# Designing a minibinder for elongation factor P

The target is elongation factor P from Alphaproteobacteria.

Target sequence: MTHKTALLAACGLALFGAQAAHADDARDRIGTLPQGRYECGLPGDATGRAWVVDPAYNFTISSASRYISAEGKGTYLMTGRDVIFTRGPMKNMRMRRHASGLLQQVNAEGELGRLRCHRVGD

Starting binder: HEELRRVMREIIRRYNLTENIRLFIEDLSDYIIANRPDISPADFRRRLLRQLPRQIAAEAAMAA

This is the structural model for those sequences.
Amino acid sequence: MTHKTALLAACGLALFGAQAAHADDARDRIGTLPQGRYECGLPGDATGRAWVVDPAYNFTISSASRYISAEGKGTYLMTGRDVIFTRGPMKNMRMRRHASGLLQQVNAEGELGRLRCHRVGD
Amino acid sequence: HEELRRVMREIIRRYNLTENIRLFIEDLSDYIIANRPDISPADFRRRLLRQLPRQIAAEAAMAA
Repeated sequence: MTHKTALLAACGLALFGAQAAHADDARDRIGTLPQGRYECGLPGDATGRAWVVDPAYNFTISSASRYISAEGKGTYLMTGRDVIFTRGPMKNMRMRRHASGLLQQVNAEGELGRLRCHRVGD
Repeated sequence: HEELRRVMREIIRRYNLTENIRLFIEDLSDYIIANRPDISPADFRRRLLRQLPRQIAAEAAMAA
């Protein structure tokens, strides 16, 4: 009886600390978007088109830090799930990555916008 | 901001970086300075030096 209780208490305390520290590090992690072409658009209505493309926002991820759009080339940073376009025609645009190849616009206040981008191919 | 930018310039000068990596360091520095006004120069240097080899490897992997 006493041996079980002492062992369980010690293990429980150690596990709590490690989990909290790991979660905070993930938000600071620098990453890369999957290479390929991204199509951006707005949701349609329930009875019409589900998706309305806005070609002005389309881009291609061409390297670990670069993109190409119809209006020129630029660079981006991805920190955790946040994508910031840092140079070029899309400079200062922000996106939130929800899944591999799925992004959603973020405004200056940090709120999610209606524009979504998804990877469609090379 | 001036002391942190001096740290960034020292890192860029000390290492022989390609254009892509130099731009990455500059842009990461601007992001950190804007979003972490509390950061110390020592912590700023540590973050940049940690990310540099990771970015070089990522660029090499995608170029292949």

All structures and outcomes here are computed by a structural model, so they are plausible predictions that no experiment has verified.

## Step 1

Problem: Binder Asn20, in helix 2, hydrogen-bonds to target Arg66, and binder Gln51, in helix 3, rests against target Ile30. What do p.Asn20Asp and p.Gln51Asn do together?

Solution: The pair scores far below the starting design, which remains the parent, meaning the best design so far. Asp20 forms a salt bridge with Arg66 and Asn51 still touches Ile30, so the contacts leave the drop unexplained.

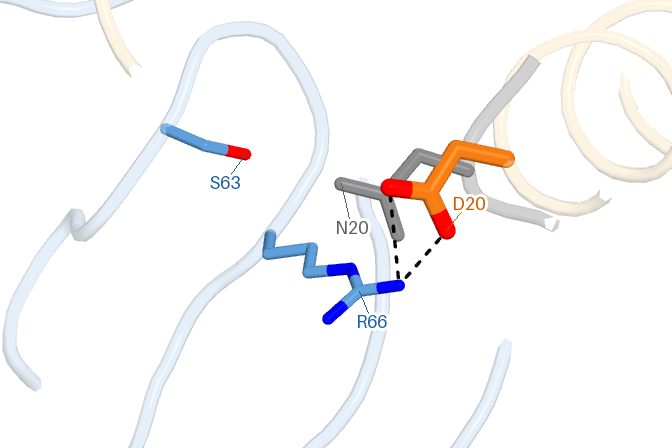
The p.Asn20Asp mutation beside target Ser63 and Arg66, with the old side chain gray, the new one orange and target residues blue. In every panel, a dashed line is a polar contact in that particular model; the description keeps to bonds found in a majority of the models.

## Step 2

Problem: Binder Leu23, in helix 2, leans on target Arg87, while Asp43, in helix 3, has no lasting target contact. How do p.Leu23Glu and p.Asp43Glu fare?

Solution: They are predicted to strengthen binding, and this design becomes the parent. Glu23 still touches Arg87 and forms salt bridges with both it and target Arg66. Glu43 stays out of contact, so a negative charge between two arginines is the likelier cause.

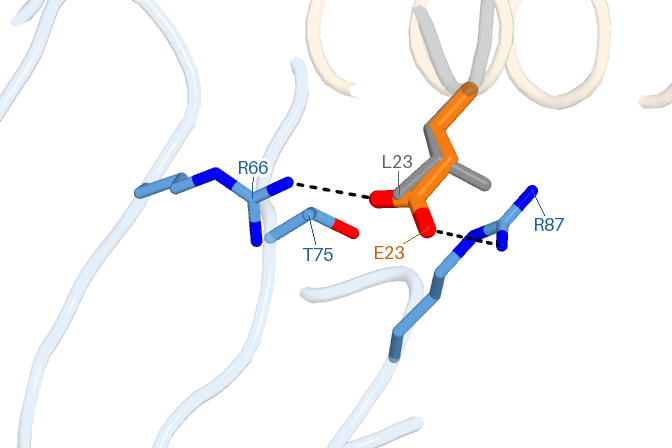
The p.Leu23Glu mutation near target Arg66, Thr75 and Arg87, with the old binder overlaid on the new pose.

## Step 3

Problem: Binder Glu23 bridges those arginines. In helix 3, Gln51 touches target Ile30, Arg54 grazes target His22, and Gln55 hydrogen-bonds to the backbone of target Ala64. What follows from p.Glu23Tyr, p.Gln51Met, p.Arg54His and p.Gln55Leu?

Solution: The variant underperforms badly in silico and cannot be placed reliably on the target. Neutral tyrosine cannot form Glu23's salt bridges, which may matter, but any of the four mutations could contribute.

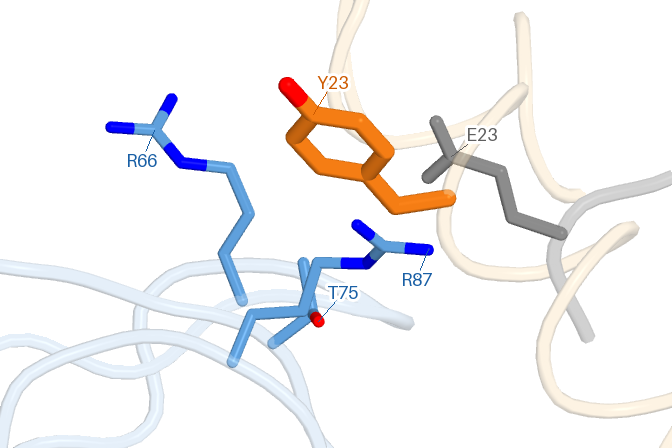
The p.Glu23Tyr mutation with target Arg66, Thr75 and Arg87.

## Step 4

Problem: Binder Phe24, in helix 2, lies against target Ile30 and Leu77, and Gln55 bonds to the target backbone. What is the effect of p.Phe24Met with p.Gln55Phe?

Solution: This combination is expected to reduce affinity. Met24 keeps only Leu77, while Phe55 trades the hydrogen bond for contact with target Ile30, Thr32 and Ala64. Binder Glu59 also loses its hydrogen bond to the side chain of target Ser65. The new packing may not repay these losses here.

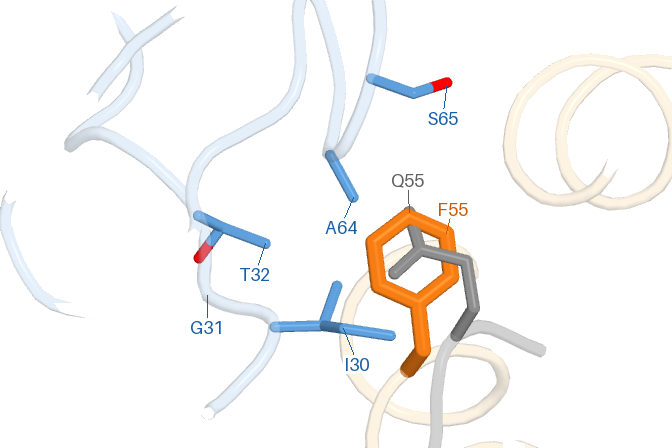
The p.Gln55Phe mutation among target Ile30, Thr32, Ala64 and Ser65.

## Step 5

Problem: Binder Phe24 covers target Ile30 and Leu77, and Arg50, in helix 3, pairs with target Asp25. Where do p.Phe24Lys and p.Arg50Asn lead?

Solution: A sharp weakening of binding is predicted, and no dependable pose emerges. Lysine brings a charge to a hydrophobic patch, and asparagine cannot form the salt bridge. Either could be costly.

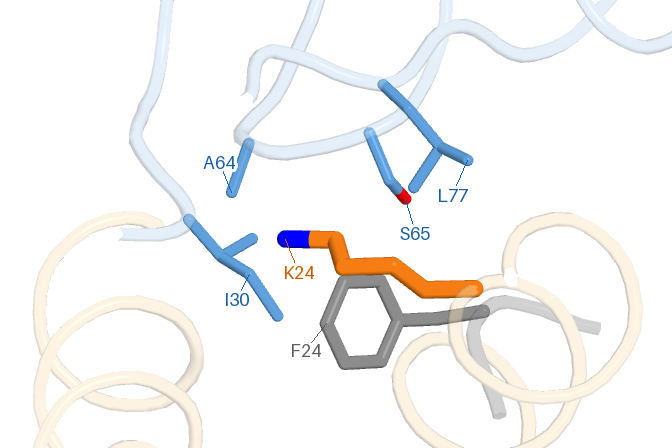
The p.Phe24Lys mutation near target Ile30, Ala64, Ser65 and Leu77.

## Step 6

Problem: Binder Gln51 touches target Ile30, and Gln55 bonds to the backbone of target Ala64. What happens with p.Gln51Asn and p.Gln55Phe?

Solution: The design scores far below the parent, and its placement is uncertain. Shortening one side chain and enlarging another a helical turn away may upset the fit in this parent, though there are no reliable contacts to confirm it.

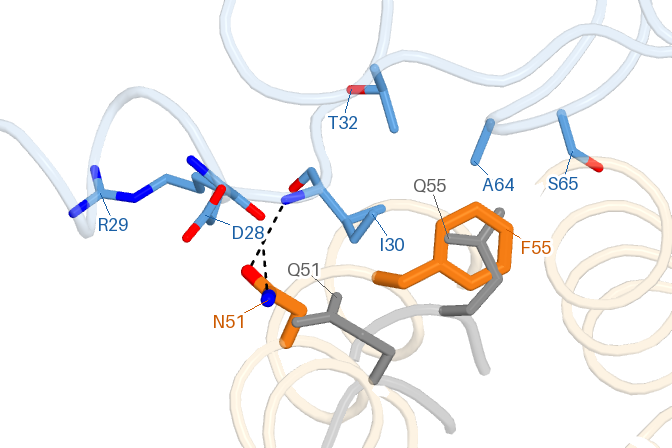
The p.Gln51Asn and p.Gln55Phe mutations near target Asp28, Ile30, Thr32 and Ala64.

## Step 7

Problem: Binder Glu23 reaches target Arg66 and Arg87, while Glu59, in helix 3, hydrogen-bonds along the target's Ser63–Ser65 loop. How does the binder respond to p.Glu23Asp and p.Glu59Ala?

Solution: Predicted binding is greatly diminished, with no trustworthy pose. Aspartate keeps the charge but may be too short to span both arginines, and alanine has no side-chain group for hydrogen bonding.

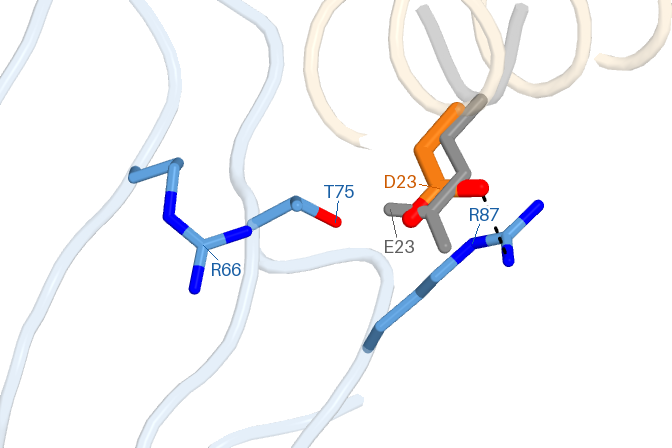
The p.Glu23Asp mutation beside target Arg66, Thr75 and Arg87.

## Step 8

Problem: In helix 3, binder Pro53 has no regular target contact, and Met62 nestles against target Gln35, Ser63 and Ala64. What comes of p.Pro53Ser and p.Met62Ile?

Solution: In silico, the pair underperforms by a wide margin. Ile62 keeps the same neighbours and Ser53 gains none, but binder Arg50 loses its salt bridge to target Asp25, and Glu59 its bond to the side chain of target Ser65. Replacing a proline or adding a branched residue might shift the helix.

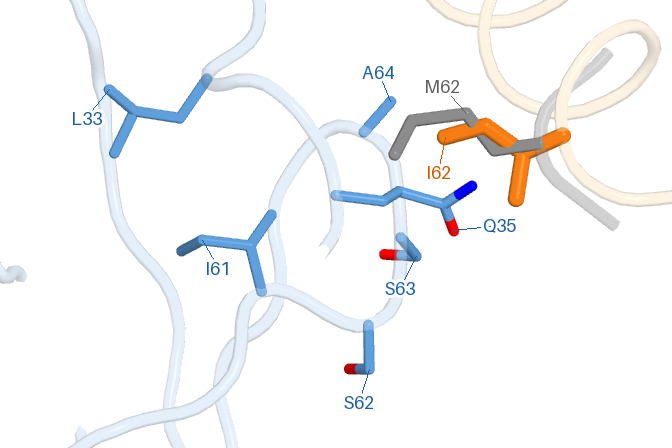
The p.Met62Ile mutation near target Leu33, Gln35, Ser63 and Ala64.

## Step 9

Problem: Binder Asn20 hydrogen-bonds to target Arg66, and Pro53 has no stable partner. What if p.Asn20Asp is paired with p.Pro53Leu?

Solution: The result scores below the parent. Asp20 again makes its salt bridge, and Leu53 finds no partner. Binder Glu59 loses hydrogen bonds to target Ala64 and Ser65, while binder Arg36 pairs with target Asp28 but approaches the like-charged target Arg27. These indirect changes may outweigh the gain.

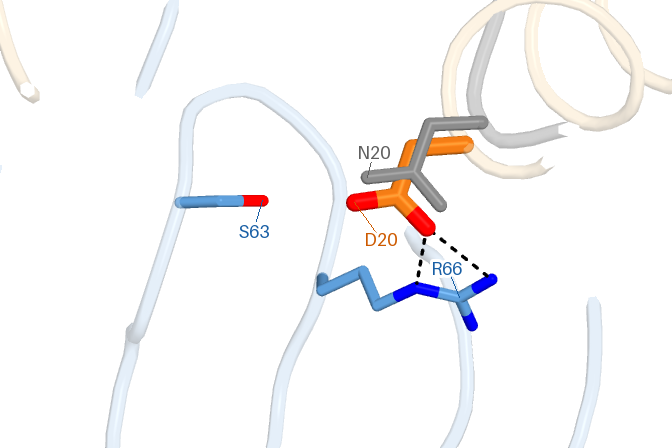
The p.Asn20Asp mutation next to target Ser63 and Arg66.

## Step 10

Problem: Binder Asn20 bonds to target Arg66, and Gln55 to target Ala64. Ile21, in helix 2, and Asp38, in a loop, have no steady partners. What do p.Asn20Asp, p.Ile21Gln, p.Asp38Gly and p.Gln55Phe do?

Solution: Together they are expected to enhance affinity, and all four pass into the new parent. Asp20 pairs with Arg66, and Phe55 lies against target Ala64 and Ser65. Binder Arg36 gains a salt bridge to target Asp28, although Glu59 loses some hydrogen bonds. Both Asp20 and Phe55 appeared in losing designs, so Gln21 and Gly38 may matter despite making no lasting contact.

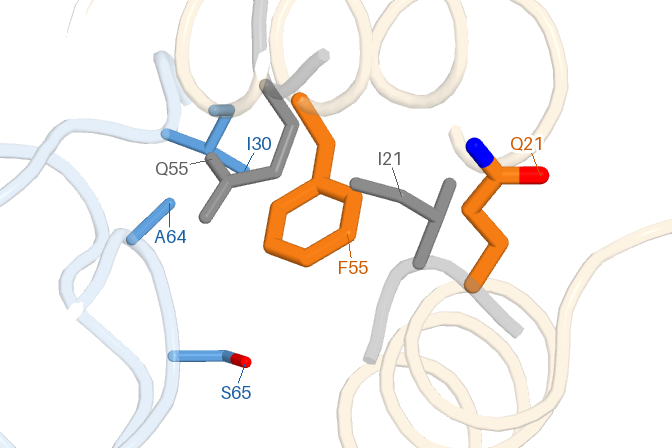
The p.Gln55Phe and p.Ile21Gln mutations, with target Ile30, Ala64 and Ser65.

## Step 11

Problem: In this parent, neither binder Arg50 nor Pro53 holds a target contact. How do p.Arg50Glu and p.Pro53Met perform?

Solution: They are predicted to weaken binding. Neither new residue engages the target, and binder Arg36 moves close to target Arg27. Glu50 may also be unwelcome near target Asp25, Arg50's earlier partner, but direct contacts explain little.

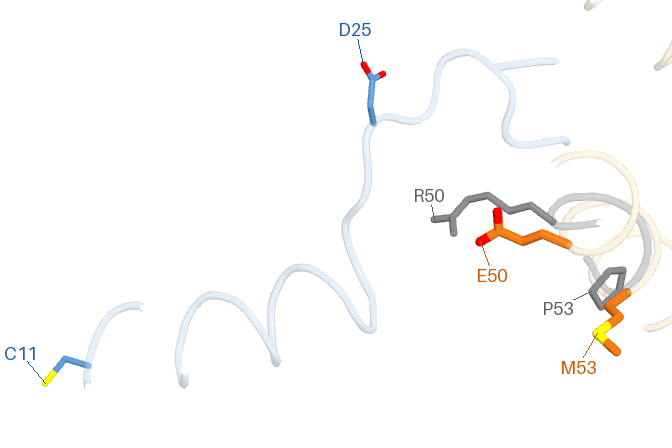
The p.Arg50Glu and p.Pro53Met mutations, with target Cys11 and Asp25.

## Step 12

Problem: Binder Phe55 rests on target Ala64 and Ser65, and nearby Ala58 brushes target Thr32 and Ala64. What results from p.Phe55Tyr and p.Ala58Ser?

Solution: A large reduction in affinity is expected. Tyr55 keeps the packing and adds a hydrogen bond to Ser65, Ser58 remains marginal, and binder Tyr31 loses touch with target Leu77. The new hydroxyls may be costly to shield from water, though the contacts hardly explain so large a drop.

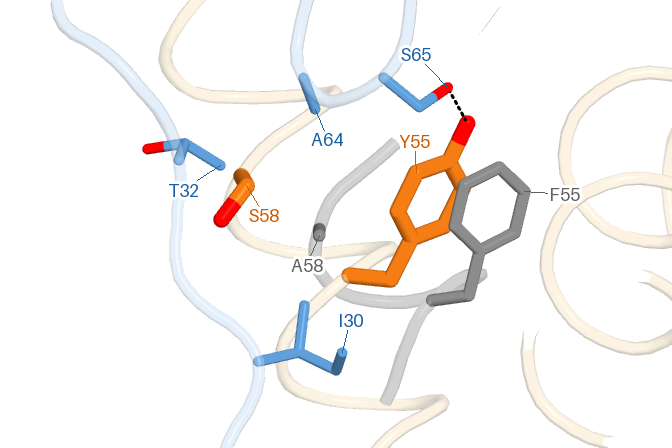
The p.Phe55Tyr and p.Ala58Ser mutations near target Ile30, Thr32, Ala64 and Ser65.

## Step 13

Problem: Binder Asp27, in helix 2, bonds to target Thr75, Thr86 and Arg87. In helix 3, Arg47 pairs with target Asp28, Gln51 bonds to the backbone of target Asp28 and Ile30, and Phe55 covers target Ala64 and Ser65. What about p.Asp27Met, p.Arg47Gln, p.Gln51Thr and p.Phe55Leu?

Solution: This variant scores far below the parent, and the model cannot settle on a pose. Removing charged partners from both helices probably contributes, but no mutation can be singled out.

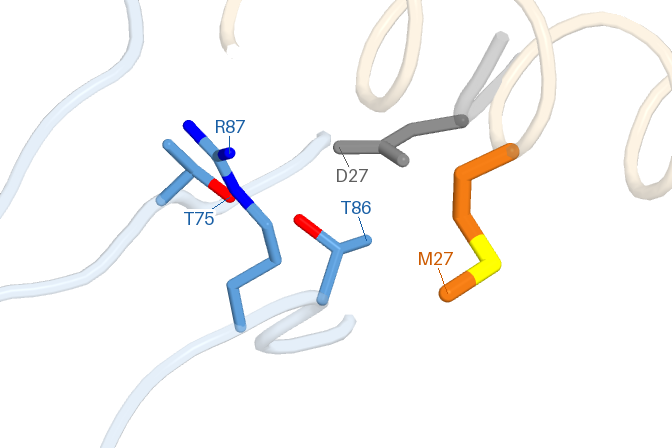
The p.Asp27Met mutation beside target Thr75, Thr86 and Arg87.

## Step 14

Problem: Binder Arg50 lacks a steady partner, while Phe55 touches target Ala64 and Ser65. How does p.Arg50Glu with p.Phe55Leu compare?

Solution: It underperforms in silico, despite a few contacts gained elsewhere. Glu50 finds no partner and Leu55 reaches only Ala64. The smaller side chain may cover the loop less well, although Glu50, also present in step 11, could be responsible.

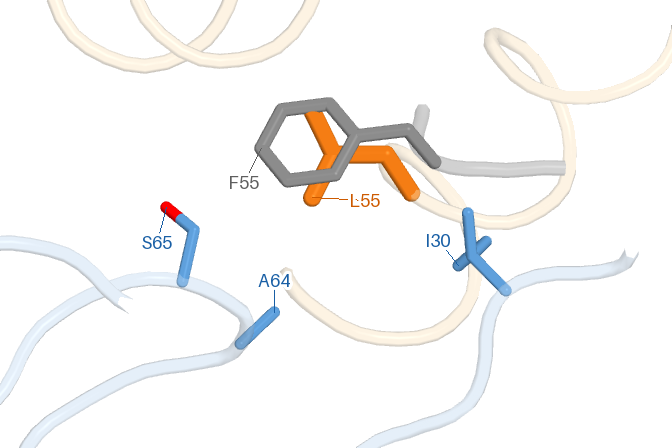
The p.Phe55Leu mutation near target Ile30, Ala64 and Ser65.

## Step 15

Problem: Binder Phe24 touches target Ile30 and Leu77, and Gln51 bonds to the backbone of target Asp28 and Ile30. What do p.Phe24Met and p.Gln51Asn bring?

Solution: The pair is predicted to boost binding and is carried forward. Met24 retains Ile30, and Asn51 keeps the backbone bonds. Binder Phe55 now reaches Ile30, and binder Arg47 adds a salt bridge to target Asp24. Smaller side chains may let the helices settle around Ile30, but both mutations featured in earlier losses, so any benefit seems to depend on context.

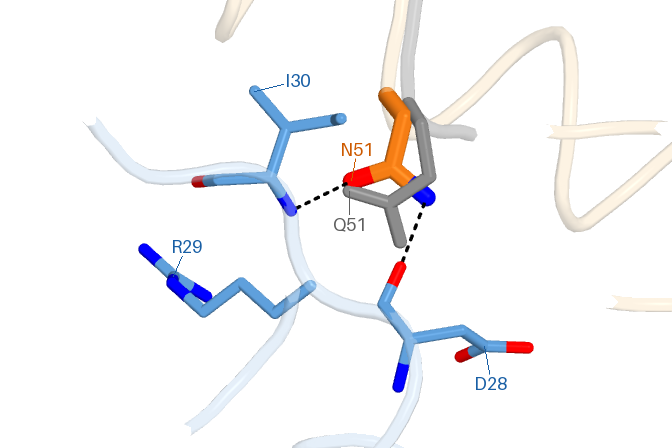
The p.Gln51Asn mutation beside target Asp28, Arg29 and Ile30.

## Step 16

Problem: Binder Arg36, in a loop, and Arg47, in helix 3, each pair with target Asp24 and Asp28, though Arg36 also lies near target Arg27. What is the outcome of p.Arg36Lys and p.Arg47Gly?

Solution: Affinity is expected to fall. Lys36 avoids the like charge but keeps only the Asp28 salt bridge, and Gly47 holds nothing. The acidic patch probably prefers the broader hold of the arginines, and glycine may also loosen the helix.

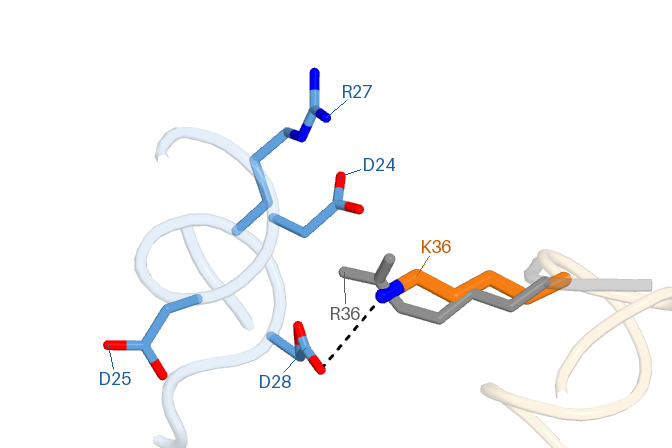
The p.Arg36Lys mutation near target Asp24, Asp25, Arg27 and Asp28.

## Step 17

Problem: Binder Met24 touches target Ile30, and binder Arg54 lies against target Arg29 despite their like charges. How do p.Met24Leu and p.Arg54Asn turn out?

Solution: They are predicted to diminish binding steeply. Leu24 contacts target Ser65 instead of Ile30, Asn54 only skims Arg29 and Ile30, and binder Phe55 leaves target Ala64 and Ser65. Lost packing appears to outweigh any relief from repulsion.

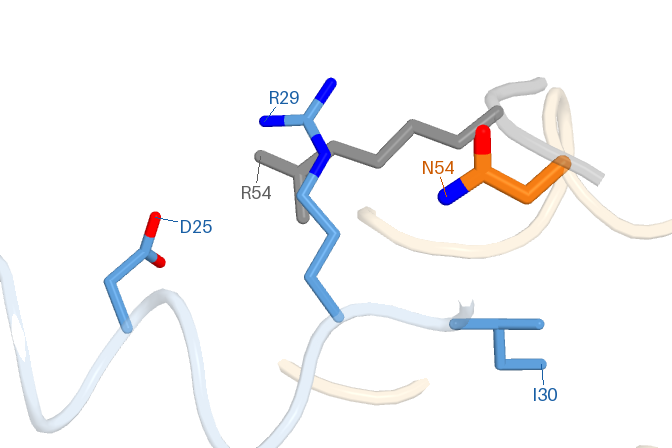
The p.Arg54Asn mutation near target Asp25, Arg29 and Ile30.

## Step 18

Problem: Binder Asp20 pairs with target Arg66, and Arg54 rests against target Arg29. What changes with p.Asp20Glu and p.Arg54Thr?

Solution: The design scores far below the parent. Glu20 keeps the salt bridge and adds a hydrogen bond to target Ser65, while Thr54 touches target Ile30. As in step 17, binder Met24's position loses Ile30 and Phe55 loses Ala64 and Ser65. Both steps replace Arg54, suggesting that it helps maintain the pose.

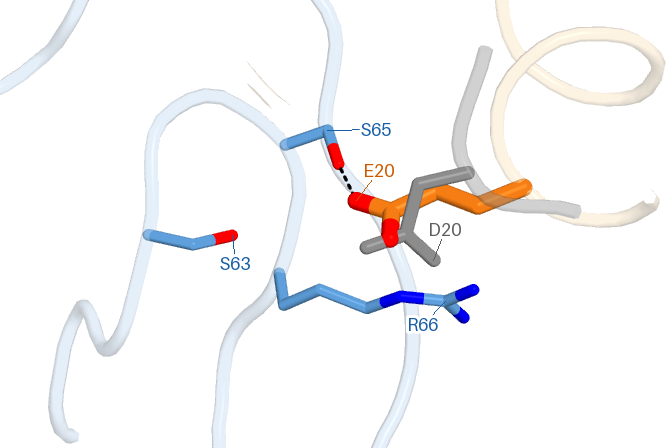
The p.Asp20Glu mutation beside target Ser63, Ser65 and Arg66.

## What the predictions favor

The best design comes from step 15 and combines the mutations of steps 2, 10 and 15. It far outperforms the starting binder in silico, with a confidently predicted interface.

Final binder: HEELRRVMREIIRRYNLTEDQREMIEDLSDYIIANRPGISPAEFRRRLLRNLPRFIAAEAAMAA

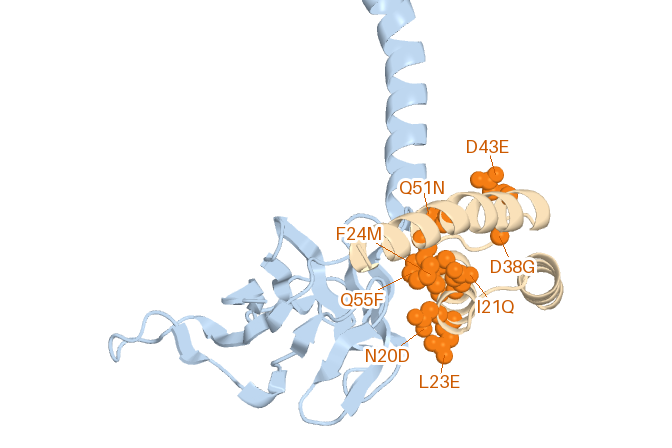
The whole final complex, with the target pale blue, the binder pale orange and side chains that differ from the start as orange spheres.

The predictions favor complementary charges in two regions. Binder Asp20, Glu23, Glu26 and Asp27 meet target Arg66 and Arg87, while binder Arg36, Arg47 and Arg50 meet target Asp24, Asp25 and Asp28.

They also favor nonpolar cover for target Ile30, supplied by binder Met24, Leu28 and Phe55, with the amide of binder Asn51 bonding to the backbone there. Binder Phe55 and Met62 lie along the target loop around Ala64, and binder Tyr31 covers target Leu77, Thr79 and Ile84.

Changes to avoid in the binder include removing those charges, placing lysine at position 24, adding hydroxyls at 55 and 58 together, and replacing Pro53 or Arg54. Every step changed several residues, so these are inferences from combinations, and an extra hydrogen bond or salt bridge is best judged by what happens to the rest of the interface.